# Fitting a Helical Minibinder to a Sterol-Binding Protein

The site on this sterol-binding protein from Phenylobacterium posed a problem of mixed chemistry. Its helices presented oily leucines, valines and methionines alongside charged side chains, so a binder had to cover nonpolar surface without cutting unpaired charges off from water.

Target sequence: MDGLTELTDKVRAHFSAGGASLDHSIRLDLRGEGVIRVEGATVSNAPDPADLVISVSRKDLEALAQGKLNPMTAAITGRLKVSDMGLAMSLMPQVKALLEARTGEA

Starting minibinder, 74 residues: SREERRRKKEHYLRIARALLRRHEKEAEKLRREAEAAGEGEGGAEAMARFISAYAKWQLSFIIYTTIYILYFDD

Co-folded model of the target and the binder:
Amino acid sequence: MDGLTELTDKVRAHFSAGGASLDHSIRLDLRGEGVIRVEGATVSNAPDPADLVISVSRKDLEALAQGKLNPMTAAITGRLKVSDMGLAMSLMPQVKALLEARTGEA
Amino acid sequence: SREERRRKKEHYLRIARALLRRHEKEAEKLRREAEAAGEGEGGAEAMARFISAYAKWQLSFIIYTTIYILYFDD
């Protein structure tokens, strides 16, 4: 299975189900495998500009998920890039609330 | 199997939460040290260390949240 469409549907479900919207656009750039772009509650695969771009290969994302690569090492070696760390930090309360709503309910 | 996926999810969450808590504690410690050091030469260096630790904490949190959404949240 391709995976991009499936990953995009999962992202779309999170924003739809939570009723969440972000104050800024975020684009996850999967380096040759397409992009997943979030603006408000809208999720798309168009490679449009975004306020925050996070670039990482799908292979490296899976390595991160398995604990085989840590985010600090990935950032230092250029395997993970964040276009605006200051903006990323300013969005953290919204990201933290989203994660805690999904995991804290247990 | 379904049980194996659930076990992997709980293991991931345990590891991610522990690491995030560790990063948070380090950043708070460095914040307090920067506040105590004030504005002198040592204060600027202490502030730089705090900012670096805070950025590492936030990056880790963003990445672990993204991974959870993509691979573990049903």

The binder made most of its contacts through its second helix. All structures and binding changes described here were computed, not measured. Each round modified the current lead, meaning the best design up to that point.

## Round 1: A55I and L70P

On the second helix, A55 grazed target M85 and M89, while L70 rested against target L7. The pair of substitutions may render the binder less potent than the starting design, by prediction. No reliable complex emerged, possibly because proline disrupted the helix, although the bulkier isoleucine could also have contributed.

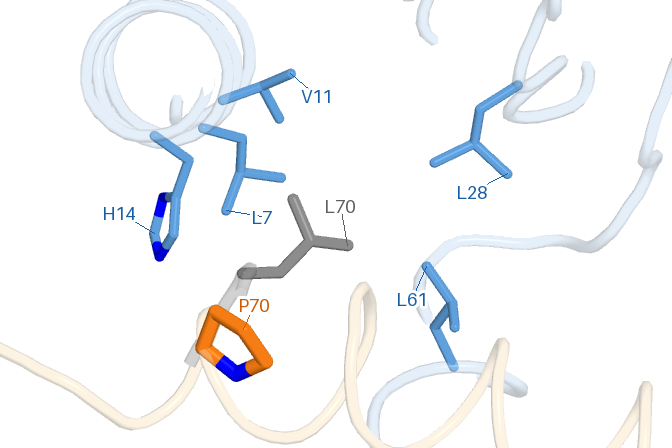
L70P overlaid on the earlier pose, with the old side chain gray, the new one orange, and target L7, V11 and L61 blue. Throughout, dashed lines are the polar contacts of just the one model drawn; a bond that most other predictions lack is treated as absent in the text.

## Round 2: Y64V and F72Y

Binder Y64 lightly brushed target P71, and F72 had no steady partner. On this prediction, the substitutions would make binding weaker. The variant could not be placed with confidence, and those sparse contacts did not explain the loss.

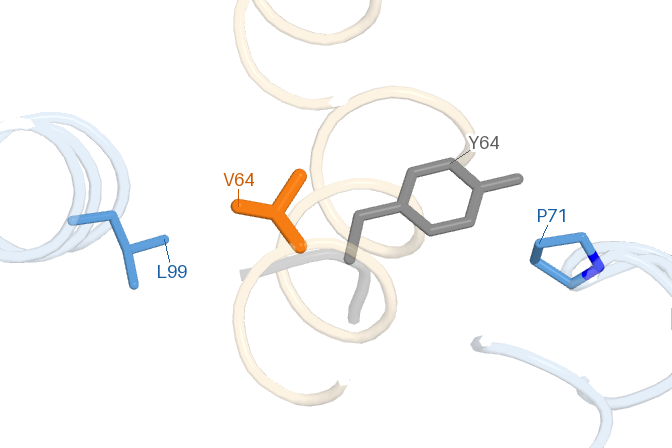
Y64V with target P71 and L99.

## Round 3: A55L and Y71E

Binder A55 lay just within reach of target M85 and M89, and Y71 skimmed target R58, L61 and E62. The modelled variant would presumably bind more weakly than the current lead. Its position was uncertain. Leucine may have crowded the methionines, or glutamate may have repelled target E62.

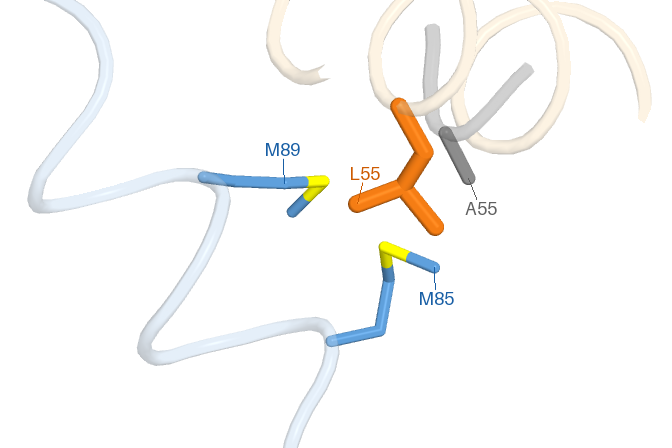
A55L overlaid on the earlier pose, with target M85 and M89.

## Round 4: S60V and Y68H

Binder S60 made marginal contact with target P71, whereas Y68 leaned on target L99 and T103. Per the model, the substitutions probably impaired recognition. No dependable arrangement was found. Histidine offers less packing surface than tyrosine and valine is a poor helix former, so either could have mattered.

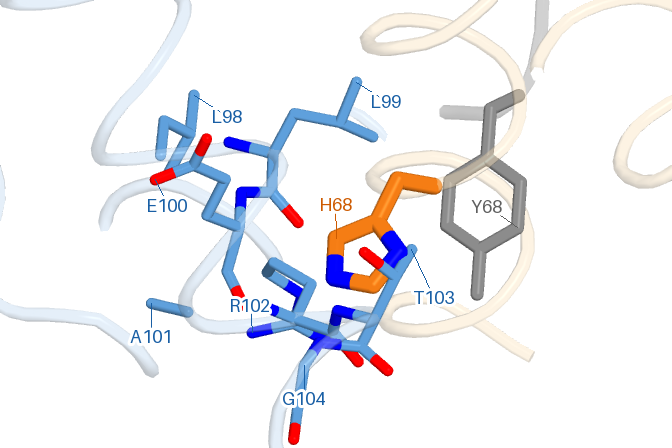
Y68H overlaid on the earlier pose, with target L99, R102 and T103.

## Round 5: Q58F

Binder Q58 sat against target M89 and M92. Introduced into the current lead, Q58F produced a predicted loss in binding. The model found no convincing fit, suggesting that a rigid ring was too large here despite its nonpolar neighbors. The starting design remained the lead.

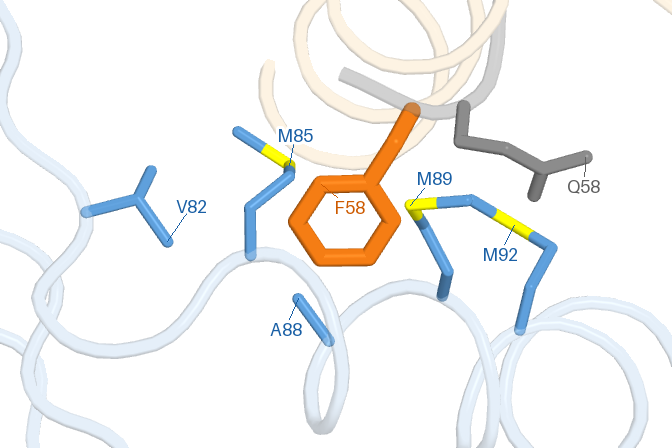
Q58F with target M85, A88, M89 and M92.

## Round 6: I67K

Late in the second helix, I67 touched target L64 and A65. The calculation indicated that I67K may render the binder more potent, and it was carried forward. Lysine kept the A65 contact and formed a salt bridge with target E62, a plausible source of the gain. The binder also shifted, bringing Y12 onto target Q66 and A55 onto target M72, while R17 lost its hydrogen bond to target T103.

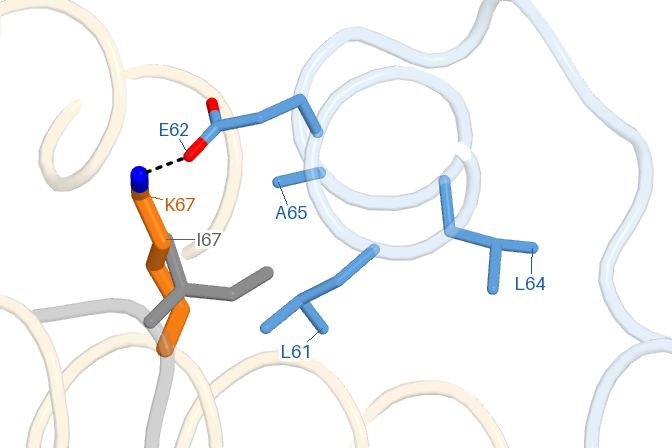
I67K with target L61, E62, L64 and A65.

## Round 7: L59I and I63L

Binder L59 nestled among target P71, M72, L80 and M85, and I63 among target L64, A65, P71 and L80. On this prediction, the exchange would make binding much weaker. The complex was left unresolved. Because leucine and isoleucine are similarly oily isomers, side-chain shape probably mattered at one or both positions.

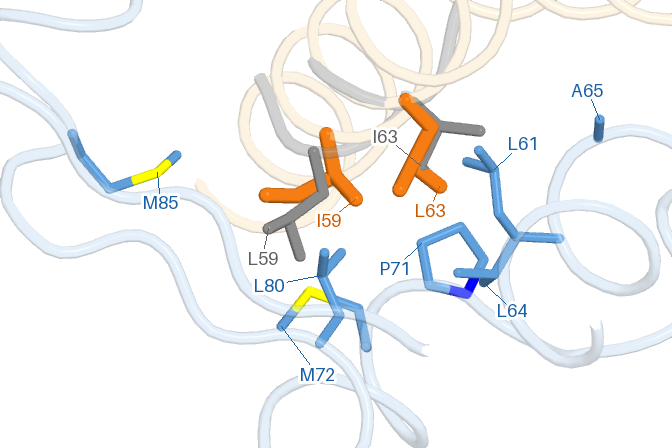
L59I and I63L overlaid on the earlier pose, with target L64, P71, L80 and M85.

## Round 8: L19D and Q58A

On the first helix, L19 skirted target L64 through G67, while Q58 now met target M85 and M89. The computed variant would presumably bind far more weakly than the current lead. It had no trustworthy placement. Partly burying aspartate could have been costly, but the two substitutions were not separated.

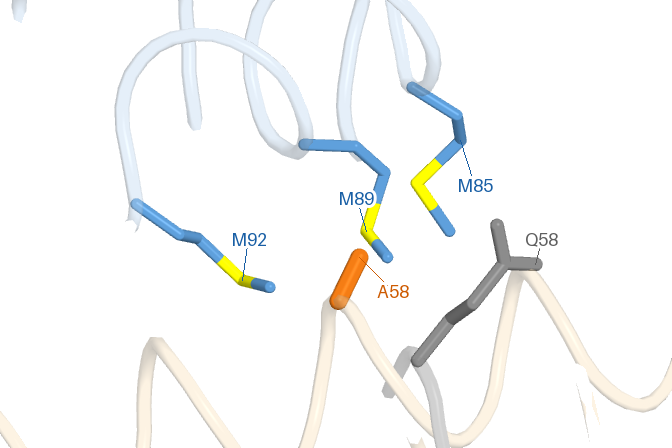
Q58A with target M85, M89 and M92.

## Round 9: Y12F and F61R

Binder Y12 contacted target Q66, and F61 covered target M89, M92 and P93. Per the model, the substitutions probably impaired recognition severely. No clear binding mode appeared. A long, charged arginine may have been ill suited to that nonpolar patch, though removing the tyrosine hydroxyl could also have counted.

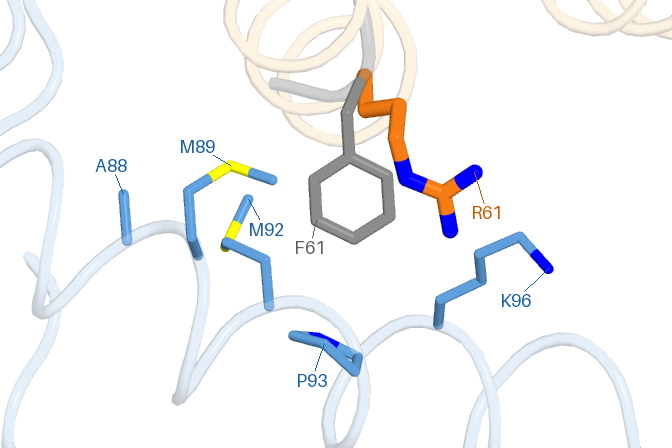
F61R overlaid on the earlier pose, with target M89, M92, P93 and K96.

## Round 10: Q58A and K67V

Binder Q58 lay against target M85 and M89, while K67 touched target A65 and paired with target E62. Introduced into the current lead, the substitutions produced a large predicted gain in binding, and both were kept.

The binder shifted again. A58 met target M89 and M92, and V67 traded the salt bridge for packing against target L64 and A65. Binder Y54 also reached both methionines, and L13 regained target T103. Smaller side chains may have let the helix settle more snugly, although neither substitution could be credited alone. Alanine's acceptance here pointed to L19D as the likelier liability in round 8.

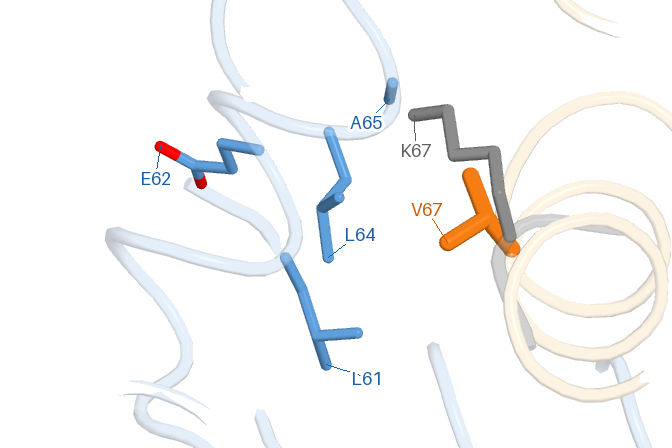
K67V with target L61, E62, L64 and A65.

## Round 11: Y12F and F61N

Binder Y12 now rested on target A65, and F61 on target M92, K96 and L99. As modelled, the pair may render the binder more potent, and this variant became the lead. F12 retained A65, while N61 kept only M92. Binder W57 gained contact with target K96, and L59 with target P71. The compact asparagine perhaps made room for W57, though its effect was not isolated from Y12F.

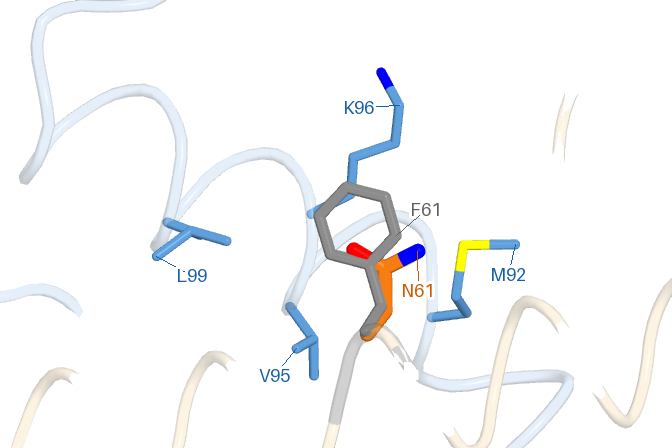
F61N with target M92, V95, K96 and L99.

## Round 12: L59T and Y68W

Binder L59 touched target P71, L80 and M85, and Y68 touched target L99, R102 and T103. On this prediction, binding would be about the same, so the lead was unchanged. T59 met target M72 instead, and W68 kept L99 and T103. New contacts, including binder I62 with target I54 and binder T66 with target L28, may have offset those lost.

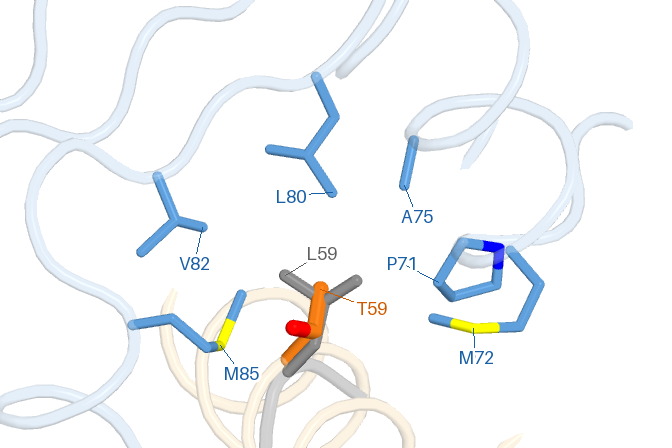
L59T with target P71, M72, L80 and M85.

## Round 13: W57I

Binder W57 spanned target M92 and K96. The W57I variant would presumably show weaker predicted binding than the current lead. Isoleucine reached only M92, and binder V67 lost target L64. A new salt bridge from binder E24 to target K96 apparently could not replace the broad ring's packing.

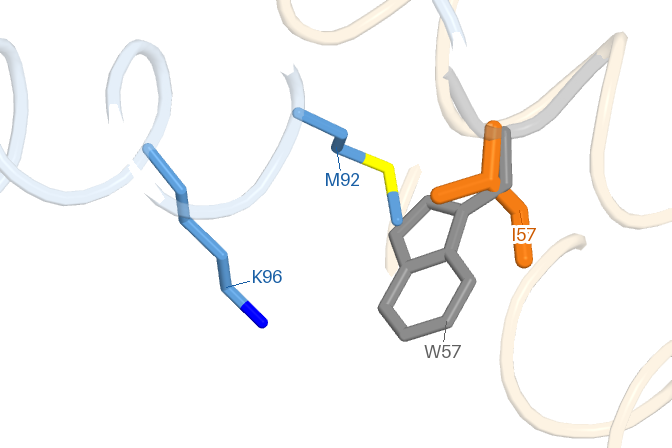
W57I with target M92 and K96.

## Round 14: W57Y and D74W

Binder W57 lay across target M92 and K96, and the terminal D74 scarcely reached target R102. Per the model, the substitutions probably impaired recognition. Y57 kept M92 and hydrogen-bonded to K96, W74 met target K10, and binder E24 again paired with K96. These added contacts left the decline without a clear explanation.

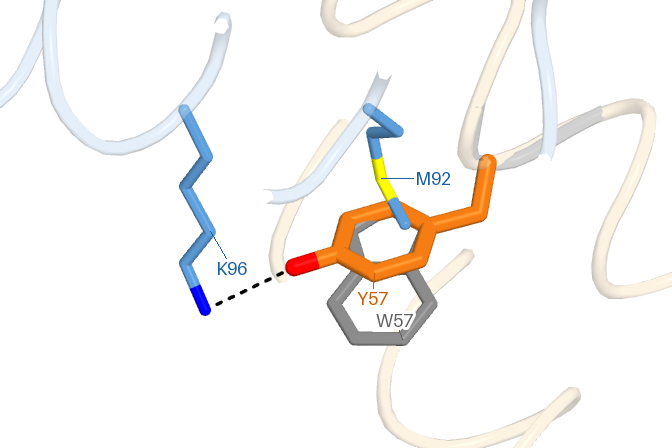
W57Y with target M92 and K96.

## Round 15: I69R and L70I

Near the second helix's end, I69 adjoined target V11 and H14, and L70 adjoined target L7 and L61. Introduced into the current lead, the substitutions produced a large computed loss in binding. The variant could not be positioned reliably. Arginine may have forced charge into a largely nonpolar region, or isoleucine's branching may have fitted poorly.

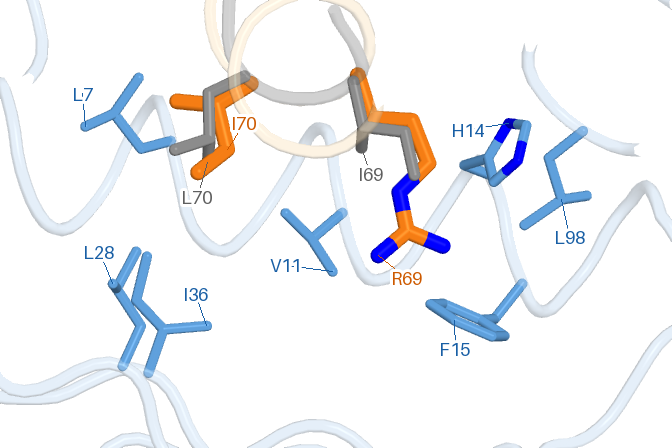
I69R and L70I with target L7, V11, H14 and L28.

## Round 16: D73N

In the binder's tail, D73 formed a salt bridge with target R102, a hydrogen bond with target H14 and a backbone hydrogen bond with target K10. By prediction, D73N may render the binder less potent. Asparagine hydrogen-bonded to H14 and R102, but the salt bridge and K10 bond disappeared. Since the side chains are similar in size, the missing charge was the likely cause.

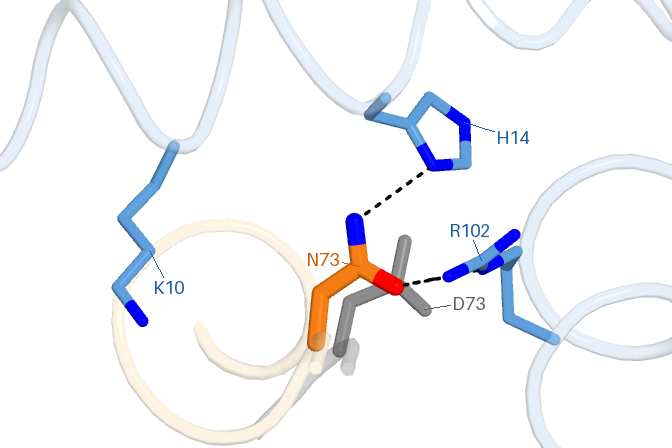
D73N with target K10, H14 and R102.

## What the target wants from a binder

The best design came from round 11. It differed from the start by Y12F, Q58A, F61N and I67V, and was predicted to bind far better, with a confidently modelled interface.

Final sequence: SREERRRKKEHFLRIARALLRRHEKEAEKLRREAEAAGEGEGGAEAMARFISAYAKWALSNIIYTTVYILYFDD

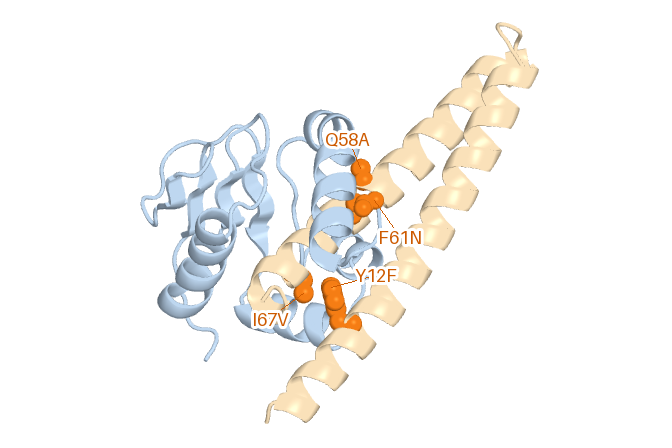
The final complex, with the target pale blue, the binder pale orange and side chains that differ from the start as orange spheres.

The predictions favored a nonpolar face on the second helix, with L59 and I63 against target P71 and L80, I69 against target V11, and L70 against target L7. Aromatic side chains flanked it, with tryptophan at 57 across target M92 and K96, and tyrosine at 68 on target L99. Compact residues did best at 58, 61 and 67, although alanine, asparagine and valine each arrived with a second substitution. In the tail, a negative charge at 73 suited target R102.

The predictions disfavored phenylalanine at 58, isoleucine at 57 and neutralizing 73. On the less direct evidence of paired substitutions, they also argued against enlarging 55, swapping the isomers at 59 and 63, putting proline in the helix, and placing charges at 19, 61, 69 or 71. Added charge helped only at 67, where it found an oppositely charged partner.